# Mutating a minibinder against MraZ

The target was the transcriptional regulator MraZ from Pseudoalteromonas atlantica.

Target sequence: MFRGANAINLDVKGRVTIPTKYRQSLLDDCQGQLVCTIDTQQPCLLLYPLPEWEEIELKLSRLSSMNPHERRLQRLLLGYATEGEMDKSGRFLLTAPLREHAHLDKQIMLVGQLNKFEIWDHSVWQQQIQQDVATEQEAAFELTERLQDFSL

Starting binder sequence: SLPRRVRTAIRIMKAIFRALKRRFSGNALEQLEDLEDEIQAALDDMLEDAEEEEASSSGQRRQALQELMGAEAEEVADLLEELERFLRRNQ

Backbone model:
């Protein structure tokens, strides 16, 4: 289970260096094999260990190509999906289409999200977090059923 | 030669990080190690590119490698500024 937000750099060849704290888990769980695609709802990328991506892929294969929304999800998530392997120095290539989708500059954020990571431009992530905090403060009394018994 | 100068920089940076890592533990040491990895990776790329440039007979290829190495040097400089900020925060 991945957690934490880490400021990292995009190098001149379009690669990111995965922080040391995640590398052993990624080597153990997927031999460093990762899949990157876009998030359809947020201006970020999704980075999955290959086995986790394969479960997503199976779910996508069950969608109906006759449903326009489901077909668009397949097109976007599968069309941008790029499989790669973390190199011996922990680097992973983000292709130009992926970097363009998330508007990545030199400074980025790698954010652990349980079974995957999100990759954000650093400035965009700061703005998103500020907005998310403001939204939760203004809507604090609206609880889903799953949150009614949740406590921190 | 350029490859020789890059090898010297690699050696110097390894010695510097060896000394610095003795001064930190826990989360700070982990952050320092991640920064070390980024700097060494950039220097390793510069070495590979410098060796290719020295061996190349193509003027066009040499010029492309020189431009790439310029960007890699700027990358290292930015990472050294990050190191300086890290050391200031953890003094």
């Amino acid at each position: 289970m991945f957690r934490g937000a880490n400021a990292i750099n995009l190098d001149v060849k379009g690669r990111v260096t995965i922080p040391t704290k995640y590398r052993q888990s990624l080597l153990d769980d997927c031999q460093g094999q990762l899949v990157c695609t876009i998030d359809t709802q947020q201006p970020c990328l999704l980075l999955y260990p290959l086995p986790e991506w394969e479960e997503i892929e199976l779910k996508l294969s069950r969608l109906s190509s006759m449903n326009p929304h489901e077909r668009r999800l397949q097109r976007l998530l599968l069309g941008y999906a790029t499989e790669g392997e973390m190199d011996k120095s922990g680097r992973f290539l983000l292709t130009a289409p992926l970097r363009e989708h998330a508007h990545l500059d030199k400074q980025i954020m790698l954010v652990g999200q349980l079974n995957k990571f999100e990759i954000w431009d650093h400035s965009v992530w700061q703005q998103q977090i500020q907005q998310d905090v403001a939204t939760e403060q203004e809507a604090a009394f609206e609880l889903t059923e799953r949150l009614q018994d949740f406590s921190l | 030669s350029l490859p020789r100068r890059v090898r010297t920089a690699i050696r110097i940076m390894k010695a510097i990080f060896r000394a610095l890592k003795r001064r930190f533990s826990g989360n700070a040491l982990e952050q320092l190690e991640d920064l070390e990895d980024e700097i060494q990776a950039a220097l390793d790329d510069m070495l590979e590119d410098a060796e290719e440039e020295e061996a190349s007979s193509s003027g066009q290829r040499r010029q492309a490698l020189q431009e790439l190495m310029g960007a890699e040097a700027e990358e290292v400089a930015d990472l050294l500024e990050e190191l300086e900020r890290f050391l200031r925060r953890n003094q």

Every structure and every verdict on binding came from a computed prediction of the interface, not from measurement.

## Step 1: D34S and A41F

With D34S and A41F, both in helix 2, the binder underperformed the starting design in silico. Its Asp34 had rested against target Pro19 and hydrogen-bonded to Thr20, while its Ala41 had lain against target Arg91. The variant could not be placed reliably, so crowding by the phenylalanine was only a possible cause. The start remained the template, the best design so far.

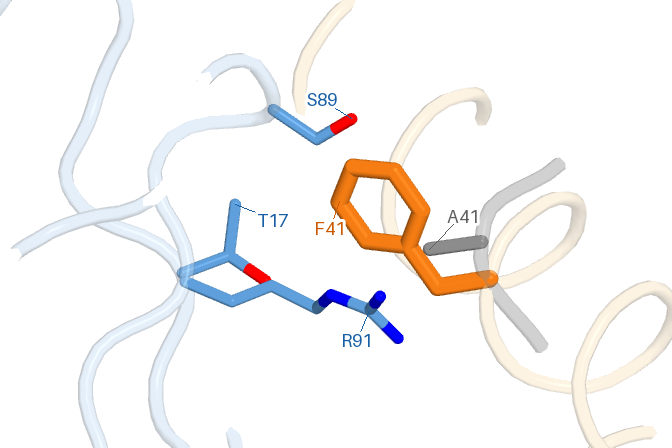
A41F near target Thr17, Ser89 and Arg91, with the old side chain in gray, the new one in orange and target residues in blue. Each close-up shows one of several predicted models, with close polar atoms joined by dashes; only those that persist from model to model count as bonds in the text.

## Step 2: D34L and A71N

D34L and A71N left predicted affinity about the same, and neither was kept. Binder Leu34 traded the hydrogen bonds to target Thr20 for packing against Asn6 and Ala7, still touching Pro19. In helix 3, binder Asn71 lost alanine's contact with target Val12. The pose shifted, and new contacts elsewhere may have offset the loss of salt bridges to target Arg23 and Lys13.

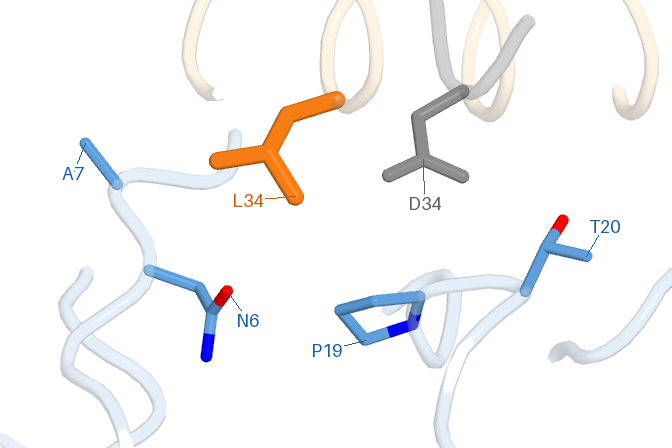
D34L among target Asn6, Ala7, Pro19 and Thr20.

## Step 3: R4Q, E30D and E75F

Predicted affinity increased with R4Q, E30D and E75F, and all three entered the template. Binder Glu75, in helix 3, had hydrogen-bonded to the backbone of target Val12 but held its negative charge close to Asp11. Phe75 instead lay across target Asn9, Leu10 and Asp11.

Replacing repulsion with packing plausibly outweighed the salt bridges lost to target Lys13 and Lys106. Binder Gln4 and Asp30 made no steady contact in this model, although no mutation was tested alone.

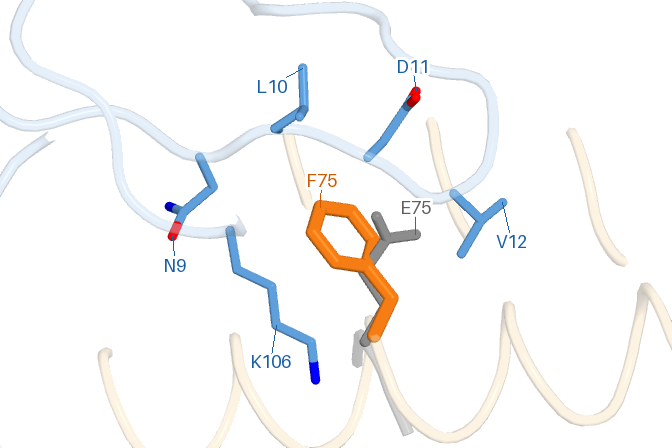
E75F with target Asn9 through Val12 and Lys106.

## Step 4: D34N and F75N

The predicted effect of D34N with F75N was negative, so the template stood. Binder Asn34 stayed on target Pro19 and hydrogen-bonded to Asn6 instead of Thr20. Binder Asn75 reached target Lys106 but gave up the ring's packing across Asn9 to Asp11. A small amide may have covered that surface poorly, though this step could not separate the two mutations.

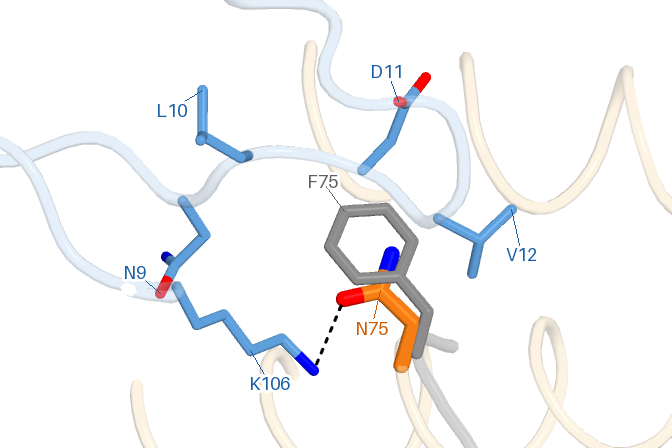
F75N beside target Asn9 through Val12 and Lys106.

## Step 5: E38K and A71Y

E38K and A71Y decreased predicted affinity sharply and were discarded. Binder Glu38 had hydrogen-bonded to target Asn9 and leaned on Thr17, whereas binder Ala71 had only grazed Val12. No dependable pose emerged. Reversing a charge on a helix facing target Arg15 and Arg91 was a plausible problem, but so was the bulk of tyrosine.

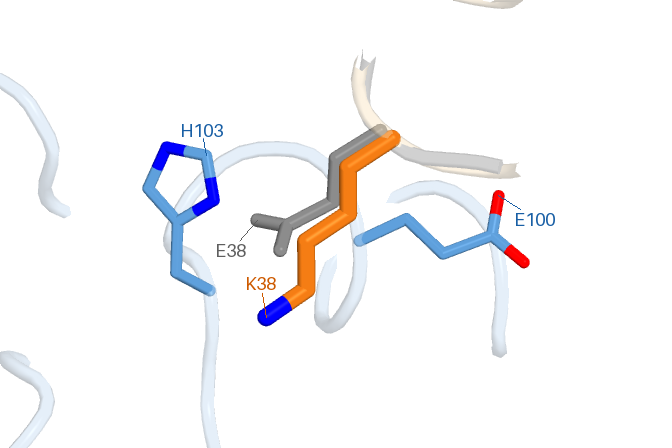
E38K with target Glu100 and His103, the old binder superimposed on the new pose.

## Step 6: L68W and E82N

The helix 3 pair L68W and E82N underperformed the template in silico and was dropped. Binder Trp68 settled against target Val12 and Lys13, which leucine had only brushed. However, the shorter Asn82 lost the hydrogen bond to target Asn9, as did binder Glu38, and binder Ala41 left target Arg91. The added packing apparently did not make up for these losses.

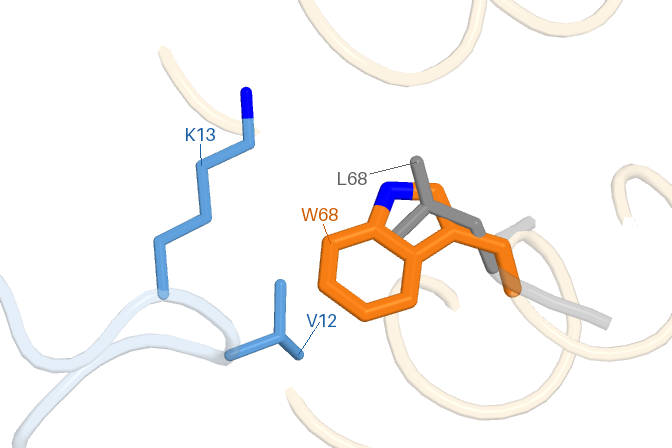
L68W next to target Val12 and Lys13.

## Step 7: D34M and F75S

Together, D34M and F75S had a strongly negative predicted effect, leaving the template unchanged. They removed the carboxylate that bonded to target Thr20 and the ring that covered target Asn9 to Asp11. Both contact helices may have lost their footing at once, but the modelled complex was too uncertain to show new contacts.

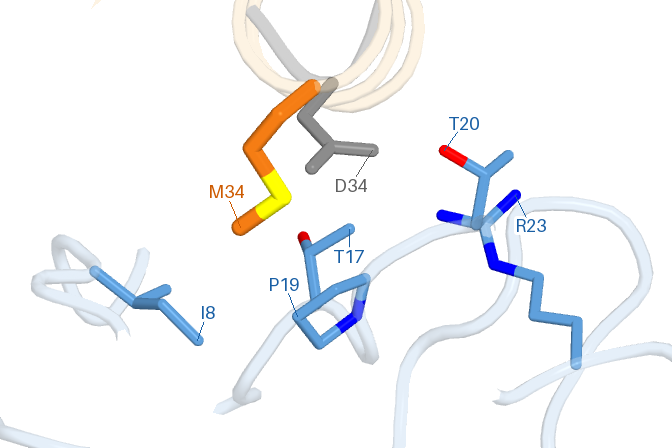
D34M with target Ile8, Thr17, Pro19, Thr20 and Arg23.

## Step 8: D45E and E82Q

After D45E and E82Q, predicted affinity decreased, and the pair was set aside. The longer binder Glu45, in helix 2, kept aspartate's salt bridges to target Arg15 and Arg91 and added another to Lys13. Binder Gln82 preserved the hydrogen bond to target Asn9. These contacts did not explain the decline, a reminder that extra salt bridges need not improve a prediction.

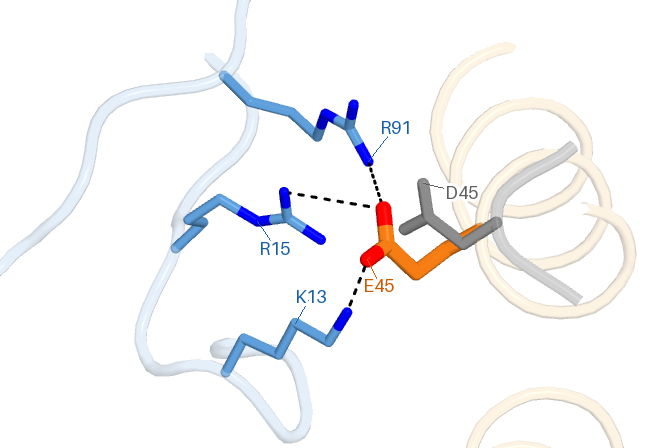
D45E among target Lys13, Arg15 and Arg91.

## Step 9: D34S, E38R and A41L

The variant carrying D34S, E38R and A41L greatly underperformed in silico and was not retained. The original helix 2 residues had engaged target Thr20, Asn9 and Arg91, respectively, and their replacements yielded no trustworthy pose. The result echoed earlier steps with a positive charge at binder position 38 or added bulk at 41, without isolating either.

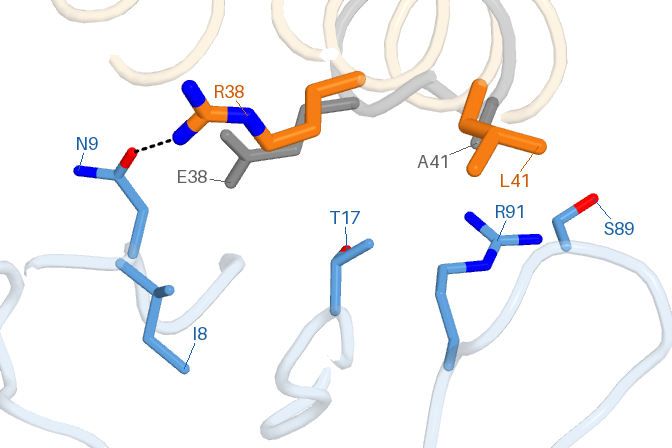
E38R and A41L with target Ile8, Asn9, Thr17, Ser89 and Arg91.

## Step 10: F75E and R88A

F75E with R88A lowered predicted affinity, so the template kept Phe75 and Arg88. Binder Glu75 regained its hydrogen bond to the backbone of target Val12, but again sat near the like-charged Asp11 and lacked the packing on Asn9 and Leu10. Binder position 88 had no stable contact in either form, making the loss of the ring the likelier cause.

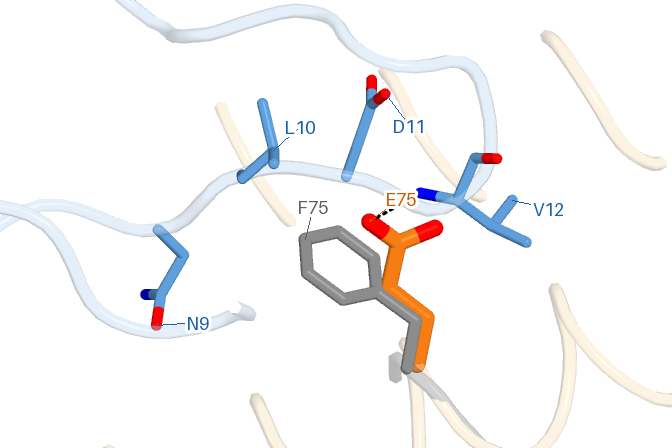
F75E alongside target Asn9, Leu10, Asp11 and Val12.

## Step 11: D34N and Q66A

D34N and Q66A produced a large increase in predicted affinity, and both joined the template. Binder Asn34 remained against target Pro19 but lost aspartate's hydrogen bonds to Thr20. Meanwhile, binder Asp37 bonded to that threonine, Glu38 to the backbone of target Asn9, and Phe75 extended onto target Val12.

A neutral residue at 34 may have let the binder settle differently, which would point to F75N as the liability in step 4. Binder position 66 made no steady contact before or after, but alanine could have stabilized helix 3, so the credit stayed with the pair.

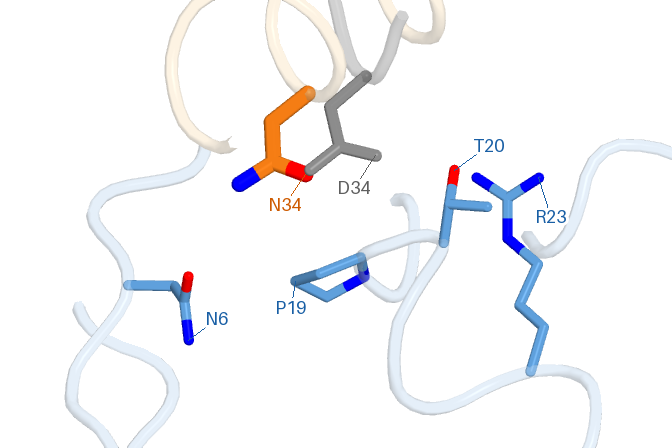
D34N near target Asn6, Pro19, Thr20 and Arg23.

## Step 12: D30Q and L79R

For D30Q and L79R, the predicted effect was strongly negative, and neither was carried forward. Binder Gln30 only packed against target Lys21, with which Asp30 had formed a salt bridge in this template. In helix 3, binder Arg79 added a hydrogen bond to leucine's packing on target Asn9, but binder Glu38 lost its hold on that residue. Arginine may have displaced a more valuable partner.

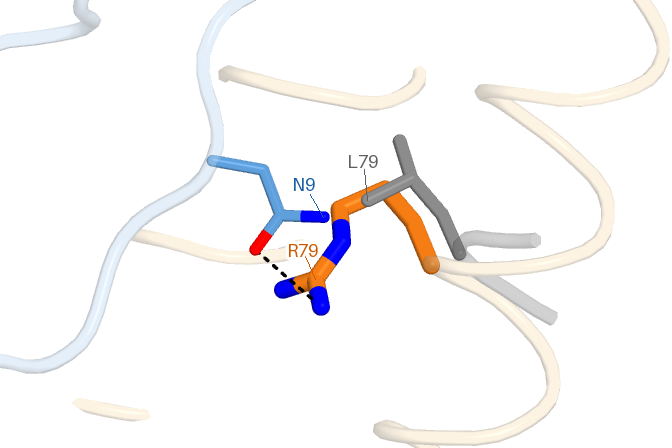
L79R beside target Asn9.

## Step 13: A41E and E82S

Predicted affinity fell steeply with A41E and E82S, and the template was unchanged. Binder Ala41 had fitted against target Arg91, and binder Glu82 had hydrogen-bonded to target Asn9. Without a credible pose, the reasons were tentative: glutamate may have been too large at 41 despite its complementary charge, and serine too short at 82.

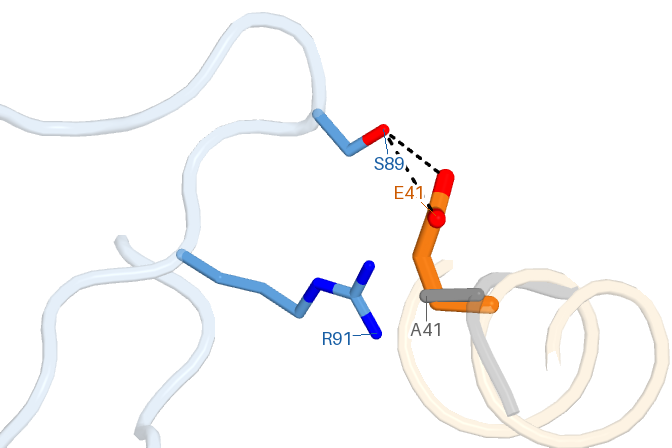
A41E near target Ser89 and Arg91.

## Step 14: E38S and E82N

Combining E38S with E82N gave a binder that underperformed in silico and was passed over. Its Ser38 merely skimmed target Thr17, whereas glutamate had hydrogen-bonded to both the backbone and side chain of Asn9. Binder Asn82 kept its bond to target Asn9 this time, suggesting that the shortened reach at 38 mattered more.

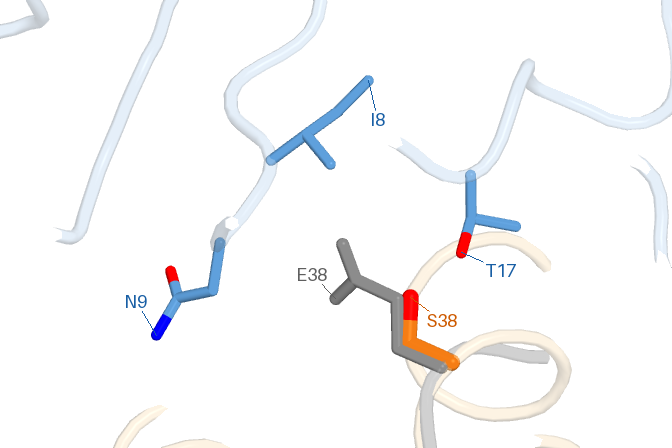
E38S with target Ile8, Asn9 and Thr17.

## Step 15: D37A and E82Q

With D37A and E82Q, the design outperformed the template in silico and replaced it. Binder Ala37, in helix 2, gave up a hydrogen bond to target Thr20 and a salt bridge to Arg23, while binder Gln82 maintained the bond to target Asn9. Binder Asn34 gained a hydrogen bond to target Asn6, and Glu38 packed against target Ile8 and Thr17.

The smaller side chain perhaps let helix 2 fit the target's strands more closely, although the contribution of each mutation was unresolved.

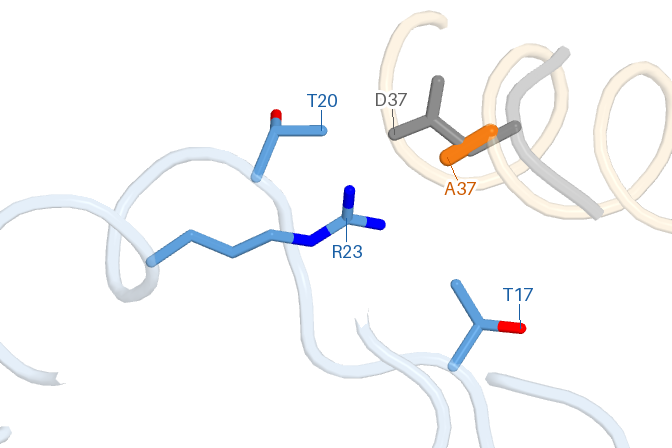
D37A facing target Thr17, Thr20 and Arg23.

## Step 16: N34M and Q82Y

N34M and Q82Y caused a large decrease in predicted affinity and were rejected. Binder Met34 spread over target Ile8, Thr17, Ile18 and Pro19 but lost the hydrogen bond to Asn6. Binder Tyr82 lost the bond to target Asn9 and made only glancing contact with Ala7 and Gln107. Greater bulk seemed a poor substitute for these polar interactions.

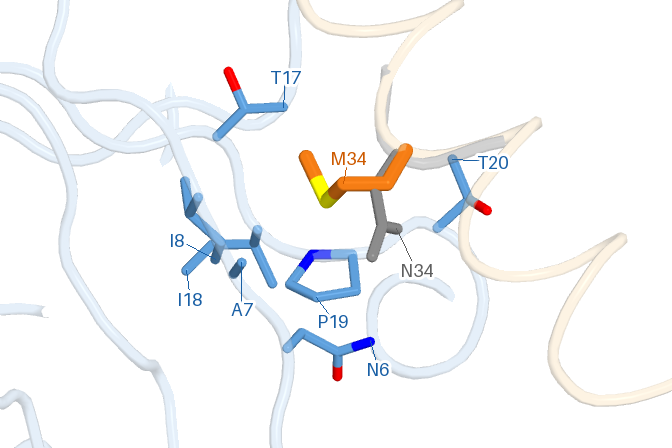
N34M amid target Asn6 through Ile8 and Thr17 through Thr20.

## Step 17: D30E, N34D and F75E

D30E, N34D and F75E, all returns to starting residues, had a strongly negative predicted effect and were not adopted. Binder Glu30 lost the salt bridge to target Lys21, Asp34 bonded to target Thr20 in place of Asn6, and Glu75 again brought negative charge near target Asp11. This agreed with steps 3 and 11, without showing each reversal's share.

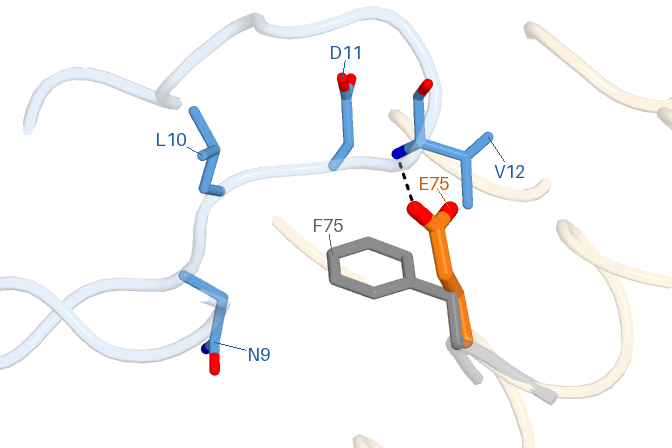
F75E against target Asn9 through Val12.

## The final design

The best design came from step 15 and carried R4Q, E30D, D34N, D37A, Q66A, E75F and E82Q. It far outperformed the start in silico, and its interface was predicted with confidence.

Final binder sequence: SLPQRVRTAIRIMKAIFRALKRRFSGNALDQLENLEAEIQAALDDMLEDAEEEEASSSGQRRQALAELMGAEAEFVADLLEQLERFLRRNQ

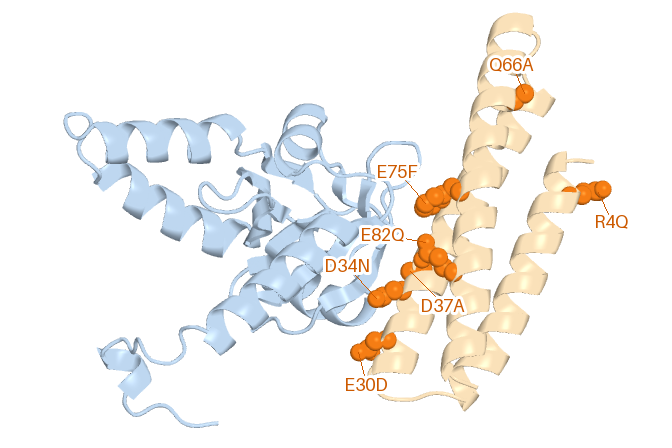
The whole final complex, with the target in pale blue, the binder in pale orange and side chains that differ from the start as orange spheres.

## What the predictions favored against MraZ

Binder helices 2 and 3 carried the interface and converged on target Asn9. There the predictions favored Glu38 for its reach and hydrogen bonds, Leu79 for packing, and a long polar side chain such as glutamine at 82. Phe75 supplied an uncharged aromatic surface across target Asn9 to Val12, with binder Leu68 against target Lys13.

Along helix 2, the preferred combination had a neutral amide at 34 and alanines at 37 and 41. Acidic residues met the target's basic ones: binder Asp30 paired with Lys21, Asp45 with Arg15 and Arg91, and Glu48 with Lys88.

Since mutations came in groups, the cautions were inferences. The predictions argued against an acidic or small polar residue at binder position 75, a positive or short one at 38, larger side chains at 41, arginine at 79 and tyrosine at 82. They also disfavored new contacts that came at the expense of the hydrogen bonds around target Asn9.